Engineer: The target is a DUF1036 domain-containing protein from Cyanophyceae, possibly just one domain of it. The site spans several strands and their neighbouring loops, and the design is a 91-residue minibinder.

Target sequence: MLTICNKYTHGVWVAIMYYRPNCPDGGNWAKKGWWRLNPGECKVVYGGSLRSLNRYYCYYAEADNGANWSGPYVRPVPPQAFDWCEWTSSSQATNVGFRLLDINSYDNFTLNLTA

Starting binder: QNLSKAERKKLRLKVNKAFVKKASVKKLVNFMYDYYLMYKASGDEEYYEAMVLLAKLFLKRYPKKREAAEREIEKVKDEETRKVLLEVVRQ

The two are predicted to dock like this:
């Protein structure tokens, strides 16, 4: 399982990307959010064996003070909860950059969001 | 409501241009590494092309930082990845 822990000083919202081959949008990834994490809180954001699905995952997080954990994989995301193909959008979607996570060969991985 | 391939490409270009304006050499190498790994994970050549474009945009803006970029890439432990990234910044 993939666990994300908020080791930052503010509350955060978290989204992930995970491998989903042959998604209806013509891509091979899904995106899912939002998880709310208060400072010090941890949540499981993916419940299965990580290595059995894919070596690579993505994540995005934004804190209440405007800080973020972002990278180059920009995708549209809605303000509501979602579980969409990576390229699916809506009129309320905004663009955020996901960051790559390499879980190497682990079944379980904990990602700490730090300053 | 799916983004077209053209819309996806425009989004990547916009991100690369915005990134280059404020990027350090270390951030450049990290983003190049991330693009290359996504290319390896998916086989999607658009990620390789995005990595090459990122390096070209950065070095066009900061031509004097090429040697610093090479030094940072030398820290990459994976030999194959290191060689690919070096070839890209040396163009």
């Amino acid at each position: 399982m993939l666990t994300i822990c908020n080791k930052y000083t503010h509350g955060v919202w978290v989204a992930i990307m995970y491998y989903r081959p042959n998604c209806p949008d013509g891509g091979n990834w899904a995106k899912k959010g939002w998880w709310r994490l208060n400072p010090g809180e941890c949540k499981v954001v993916y419940g299965g064996s990580l290595r059995s699905l894919n070596r690579y995952y993505c994540y995005y997080a934004e804190a209440d003070n405007g800080a973020n954990w972002s990278g180059p994989y920009v995708r549209p995301v809605p303000p509501q909860a979602f579980d969409w193909c990576e390229w699916t959008s809506s009129s309320q979607a905004t663009n955020v950059g996901f960051r790559l996570l390499d879980i190497n060969s682990y079944d379980n991985f904990t990602l700490n969001l730090t300053a | 409501q799916n983004l077209s391939k053209a819309e996806r490409k425009k989004l990547r270009l916009k991100v690369n241009k915005a990134f280059v304006k404020k990027a350090s050499v270390k951030k450049l190498v990290n983003f190049m590494y991330d693009y290359y790994l996504m290319y390896k994970a998916s086989g999607d050549e658009e990620y390789y092309e995005a990595m090459v474009l990122l390096a070209k945009l950065f070095l066009k803006r900061y031509p004097k930082k090429r040697e610093a970029a090479e030094r940072e890439i030398e820290k990459v432990k994976d030999e194959e990845t290191r060689k690919v990234l070096l070839e890209v910044v040396r163009q």

Analyst: Every structure and outcome here is a computational prediction, assessed where the two proteins meet, and none is a measurement. Each variant is made from the best design so far, which we call the template.

Engineer: What does mutating the binder's tyrosine 35 to methionine, in helix 2, do?

Analyst: It makes the design less likely to bind, by the model. A flexible thioether replaces an aromatic ring and its hydroxyl, but neither design can be placed reliably on the target, so contacts cannot explain the result. The starting design remains the template.

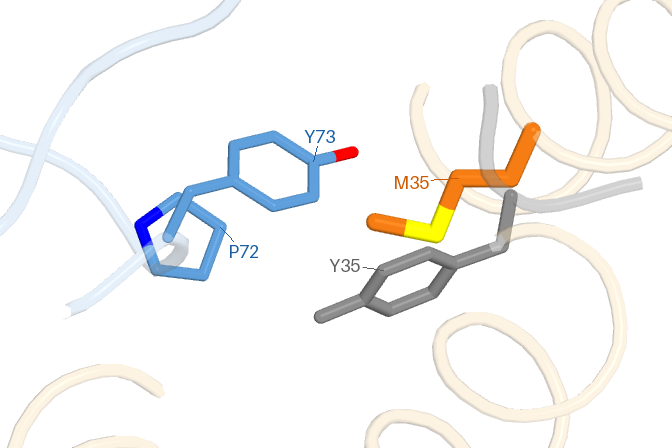
Tyrosine 35 to methionine near target Pro72 and Tyr73, with the old binder laid onto the new pose, the old side chain gray, the new one orange and target residues blue. The close-ups each come from a single predicted structure, whose polar contacts are dashed; the text counts only contacts that most of the models share.

Engineer: How about asparagine 2 to leucine, in the opening loop, with valine 15 to methionine in helix 1?

Analyst: By the model, this variant is also less likely to bind. Both mutations add nonpolar surface, but the binder's position stays too uncertain to say what either touches. Neither is kept.

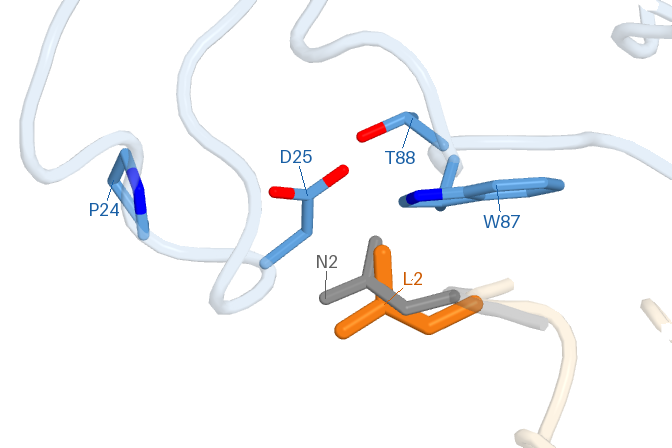
Asparagine 2 to leucine, with target Pro24, Asp25, Trp87 and Thr88.

Engineer: And valine 15 to tyrosine, with serine 42 to aspartate in helix 2?

Analyst: That pair is far more likely to bind, by the model, and becomes the template. The binder now has a well-defined position. Its Tyr15 hydrogen bonds to the backbone of target Gly71 and lies against Pro72, Val74 and Gly97, while its Asp42 only grazes target Asn28 and Trp29. Glycines leave backbone accessible, which plausibly suits a broad ring tipped with a hydroxyl. The contacts point toward Tyr15, but the mutations arrive together, so neither can take the credit alone.

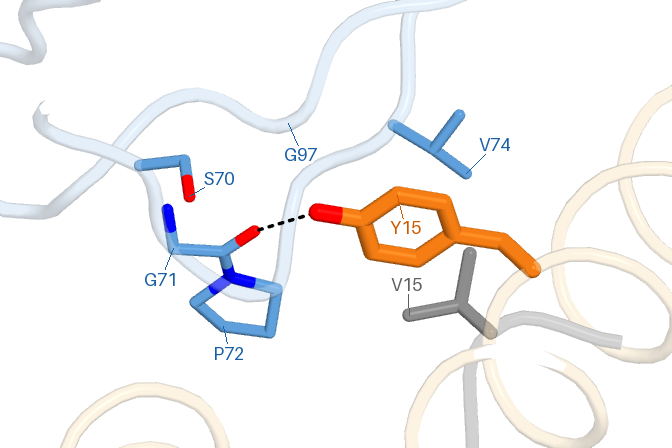
Valine 15 to tyrosine, with target Ser70, Gly71, Pro72, Val74 and Gly97.

Engineer: What happens with asparagine 16 to leucine, in helix 1?

Analyst: It is predicted to bind more tightly and is carried forward. Neither side chain has a lasting contact with the target, though binder Leu3 gains one with target Ser89. Leucine favors helices more than asparagine does, so it may steady helix 1, but the contacts give no direct explanation.

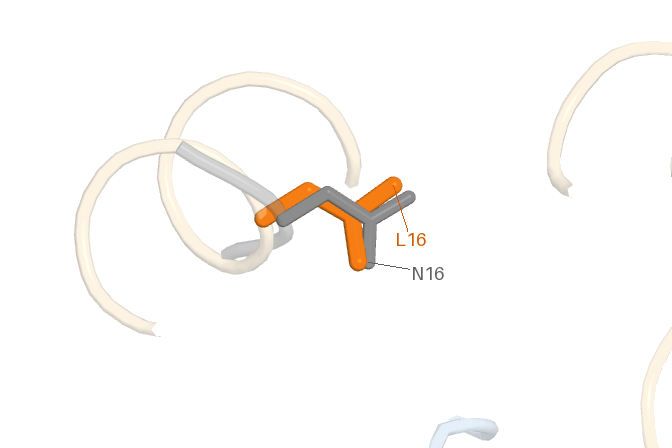
Asparagine 16 to leucine, with no target residue near enough to draw.

Engineer: What about methionine 38 to tryptophan, in helix 2?

Analyst: This variant is predicted to bind far more weakly. Binder Met38 rests against target Trp29 and Tyr73. Tryptophan touches both and also reaches Cys58 and Leu100, so touching more residues need not mean a better fit. Its rigid rings may be too bulky for a space that methionine can bend into. Met38 stays.

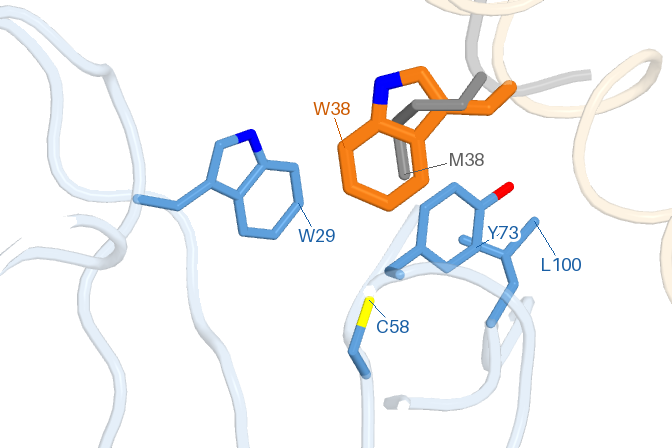
Methionine 38 to tryptophan, with target Trp29, Cys58, Tyr73 and Leu100.

Engineer: Suppose we pair tyrosine 15 to valine with methionine 38 to leucine.

Analyst: The model finds that far less likely to bind, and the template stands. The binder no longer has a reliable placement. Valine lacks the ring and hydroxyl that Tyr15 brings to target Gly71 and Pro72, and branched leucine may fit against target Trp29 and Tyr73 less easily than methionine. Either or both could be responsible.

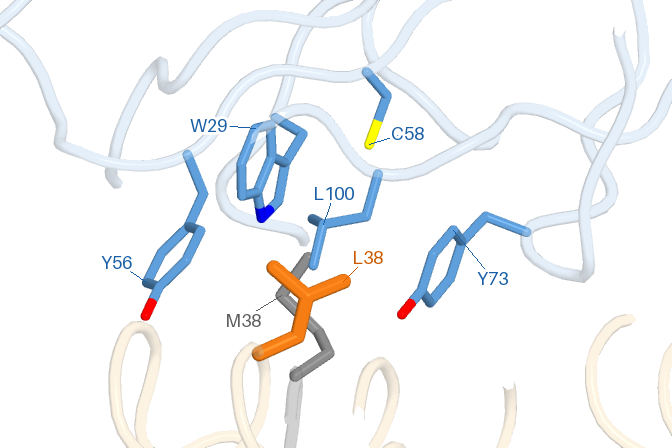
Methionine 38 to leucine, with target Trp29, Tyr56, Cys58, Tyr73 and Leu100.

Engineer: How does arginine 8 to isoleucine, in helix 1, fare?

Analyst: Predicted binding is about the same. Binder Arg8 hydrogen bonds to the backbone of target Asp25 and leans on Trp87. Isoleucine keeps only the Trp87 contact, which suggests that the hydrogen bond is dispensable or that nonpolar contact makes up for it. The template keeps Arg8.

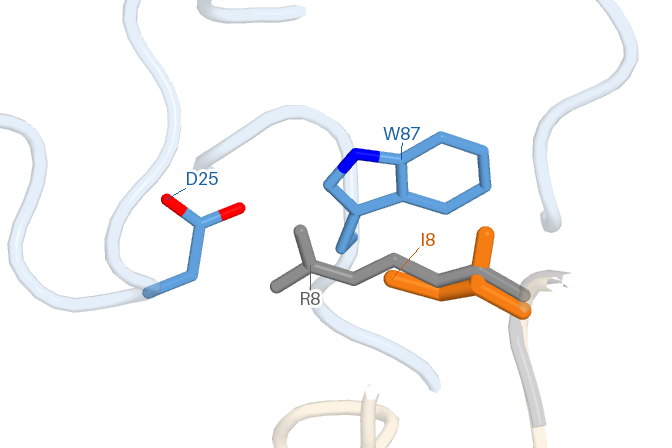
Arginine 8 to isoleucine, with target Asp25 and Trp87.

Engineer: And aspartate 34 to isoleucine with tyrosine 35 to serine, both in helix 2?

Analyst: Together they leave the design far less likely to bind, by the model, so neither is kept. In the template, Asp34 touches target Pro72, Tyr73 and Leu100, and its backbone hydrogen bonds to Tyr73. Binder Tyr35 lies against target Pro72 and Tyr73 and hydrogen bonds to the Pro72 backbone. The variant has no dependable position. Serine is probably too short to stand in for that ring, and isoleucine may crowd the helix against the target, but these effects are not separated.

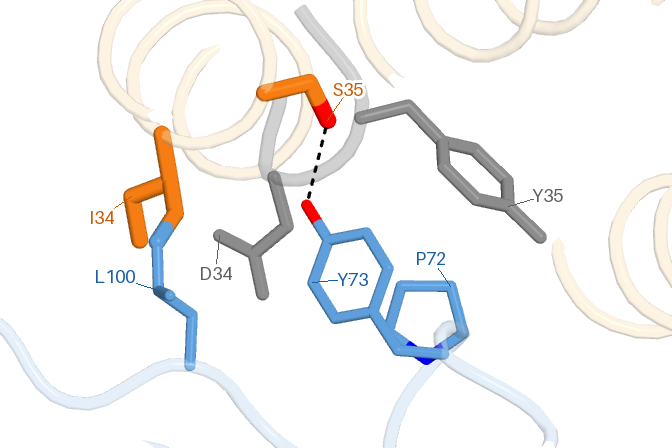
Aspartate 34 to isoleucine and tyrosine 35 to serine, with target Pro72, Tyr73 and Leu100.

Engineer: What does leucine 11 to phenylalanine do in helix 1?

Analyst: With it, the design is predicted to bind much more weakly. Binder Leu11 touches target Val74 and Asn95, whereas phenylalanine retains only Asn95. A flat ring apparently cannot nestle against the valine as leucine's branched tip does. Leu11 stays.

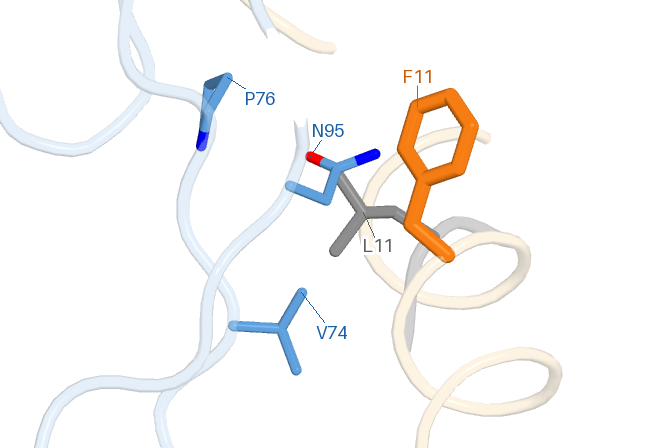
Leucine 11 to phenylalanine, with target Val74, Pro76 and Asn95.

Engineer: What about aspartate 34 to serine?

Analyst: This one is predicted to bind more tightly, and it becomes the template. Ser34 keeps the contact with target Pro72 and the hydrogen bond from its own backbone to Tyr73, while giving up aspartate's packing against Tyr73 and Leu100. Binder Asp42 also gains a hydrogen bond to target Trp29. Burying a charge beside largely nonpolar residues is costly, so a small neutral side chain may let helix 2 settle more comfortably.

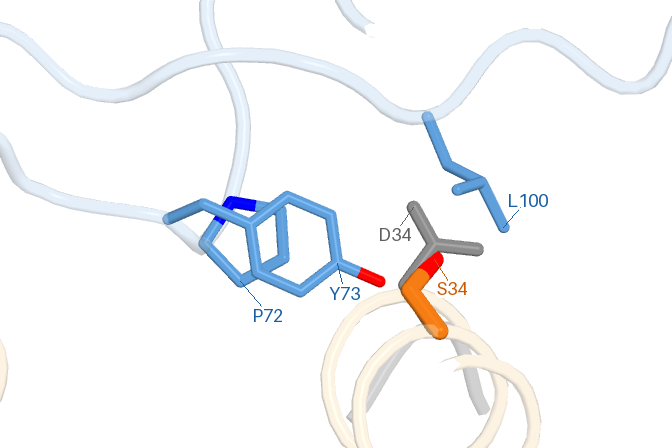
Aspartate 34 to serine, with target Pro72, Tyr73 and Leu100.

Engineer: And methionine 38 to glutamine?

Analyst: The variant is predicted to bind more weakly, so Met38 remains. Glutamine still touches target Tyr73 but loses Trp29, and binder Asp42 loses its hydrogen bond to that tryptophan too. Glutamine is close to methionine in length but polar. Taken with the tryptophan variant, this suggests a position that needs both flexibility and nonpolar character.

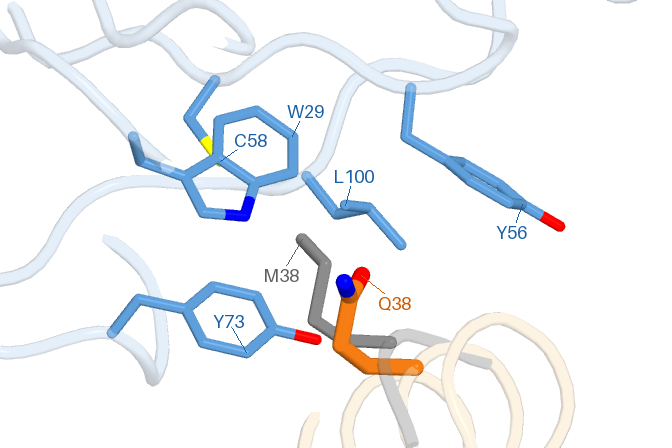
Methionine 38 to glutamine, with target Trp29, Tyr56, Cys58, Tyr73 and Leu100.

Engineer: What comes of arginine 8 to leucine, with tyrosine 47 to phenylalanine in helix 3?

Analyst: A design predicted to bind far more weakly, which leaves the template unchanged. Leu8 keeps the contact with target Trp87 but loses the hydrogen bond to Asp25. Phe47 still meets target Tyr73 but, lacking a hydroxyl, loses the hydrogen bond to Arg75. Packing is also lost between binder Leu3 and target Trp87, and between binder Ser34 and target Pro72. Because isoleucine is tolerated at position 8, the missing hydroxyl is the likelier cause, though leucine could behave differently.

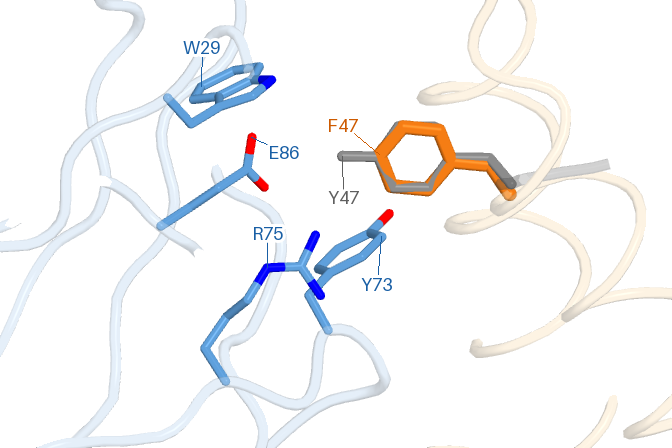
Tyrosine 47 to phenylalanine, with target Trp29, Tyr73, Arg75 and Glu86.

Engineer: How about tyrosine 15 to valine with aspartate 42 to serine?

Analyst: Restoring those starting residues gives a variant predicted to bind far more weakly, and it is set aside. Val15 reaches only target Val74, losing Pro72, Gly97 and the hydrogen bond to Gly71. Ser42 loses the bond to target Trp29 and finds no lasting partner. Binder Ser34 and the backbone of Tyr35 gain hydrogen bonds to target Tyr73, while Ser34 leaves Pro72. Helix 2 seems to shift, without making up for the losses.

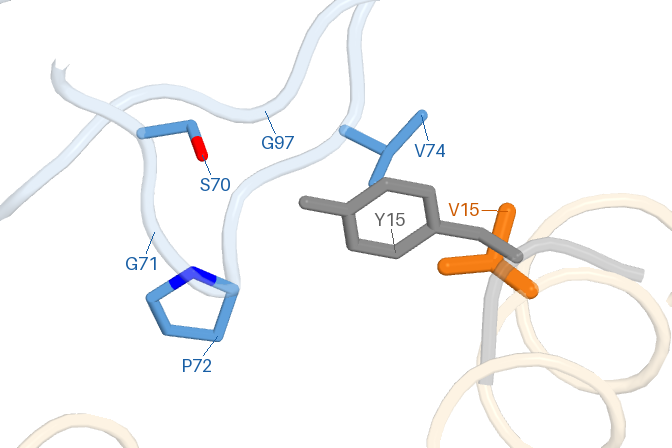
Tyrosine 15 to valine, with target Ser70, Gly71, Pro72, Val74 and Gly97.

Engineer: And leucine 11 to serine with tyrosine 15 to valine?

Analyst: It too is predicted to bind much more weakly, so the template holds. Ser11 trades leucine's packing against target Val74 and Asn95 for a hydrogen bond to Asn95, and Val15 again touches only Val74. Binder Leu3 and Ser34 lose their packing against target Trp87 and Pro72, respectively. Shrinking side chains a turn apart probably strips too much surface from helix 1 for a new hydrogen bond to compensate.

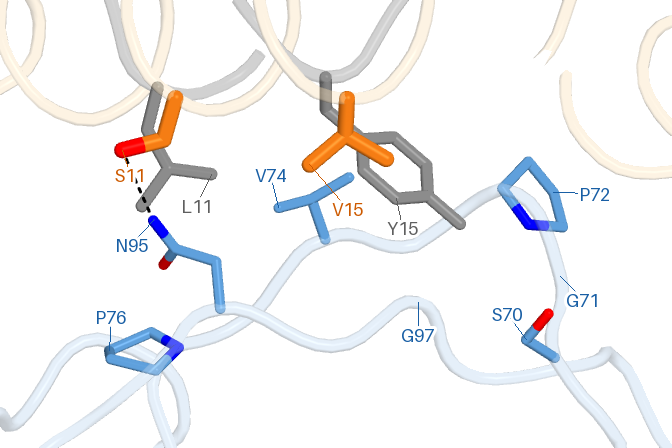
Tyrosine 15 to valine and leucine 11 to serine, with target Gly71, Pro72, Val74, Asn95 and Gly97.

Engineer: What does asparagine 2 to tyrosine do?

Analyst: It leaves predicted binding essentially unchanged. Binder Asn2 touches target Asp25 and hydrogen bonds to Thr88. Tyrosine drops that bond and spreads across Pro24, Asp25 and Thr88, in what looks like an even trade. Asn2 stays.

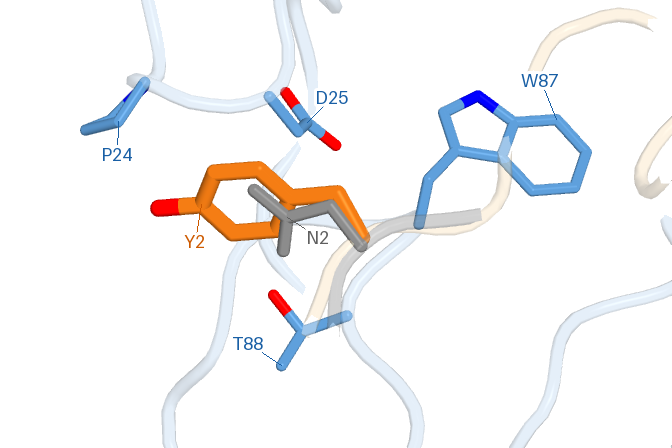
Asparagine 2 to tyrosine, with target Pro24, Asp25, Trp87 and Thr88.

Engineer: And glutamine 1 to asparagine, in the same loop?

Analyst: The variant is predicted to bind about as tightly as the template, which keeps Gln1. Either residue hydrogen bonds to target Ser89, backbone to backbone, which is probably why shortening the side chain matters little.

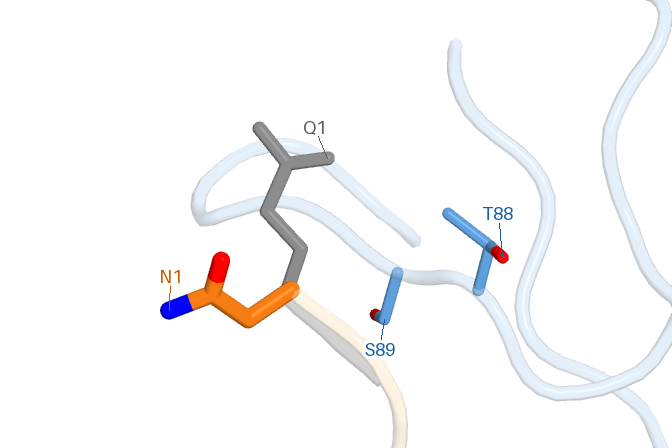
Glutamine 1 to asparagine, with target Thr88 and Ser89.

Engineer: Which design is best overall?

Analyst: The one carrying valine 15 to tyrosine, asparagine 16 to leucine, aspartate 34 to serine and serine 42 to aspartate. By the model, it is far more likely to bind than the start, and its interface is predicted with confidence.

Its sequence is: QNLSKAERKKLRLKYLKAFVKKASVKKLVNFMYSYYLMYKADGDEEYYEAMVLLAKLFLKRYPKKREAAEREIEKVKDEETRKVLLEVVRQ

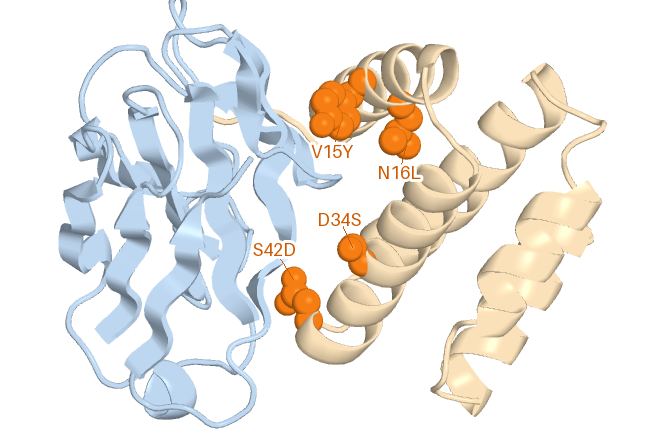
The whole final complex, with the target pale blue, the binder pale orange and the side chains that differ from the start as orange spheres.

Engineer: So what does this target want from a binder?

Analyst: The predictions favor surrounding the target's stretch from Gly71 to Arg75 with well-fitted nonpolar side chains and with tyrosines that both pack and hydrogen bond. Binder Tyr15, Tyr35 and Tyr47 play that double role, although the evidence for each comes mostly or wholly from paired mutations. Binder position 11 favors branched, aliphatic leucine, 38 flexible, nonpolar methionine, and 34 small, neutral serine. Binder Asp42 offers target Trp29 a hydrogen bond partner, and Leu16 helps without a lasting contact. Binder Phe31, Leu37 and Ala41 add further packing but are untested.

At the edge, binder Gln1 and Leu3 pair their backbones with target Ser89 and Trp87, and positions 1, 2 and 8 each tolerate the single mutation tried. The predictions argue against bulky rings at 11 or 38, a polar amide at 38, a negative charge at 34, and combinations that strip the interface tyrosines of their rings or hydroxyls.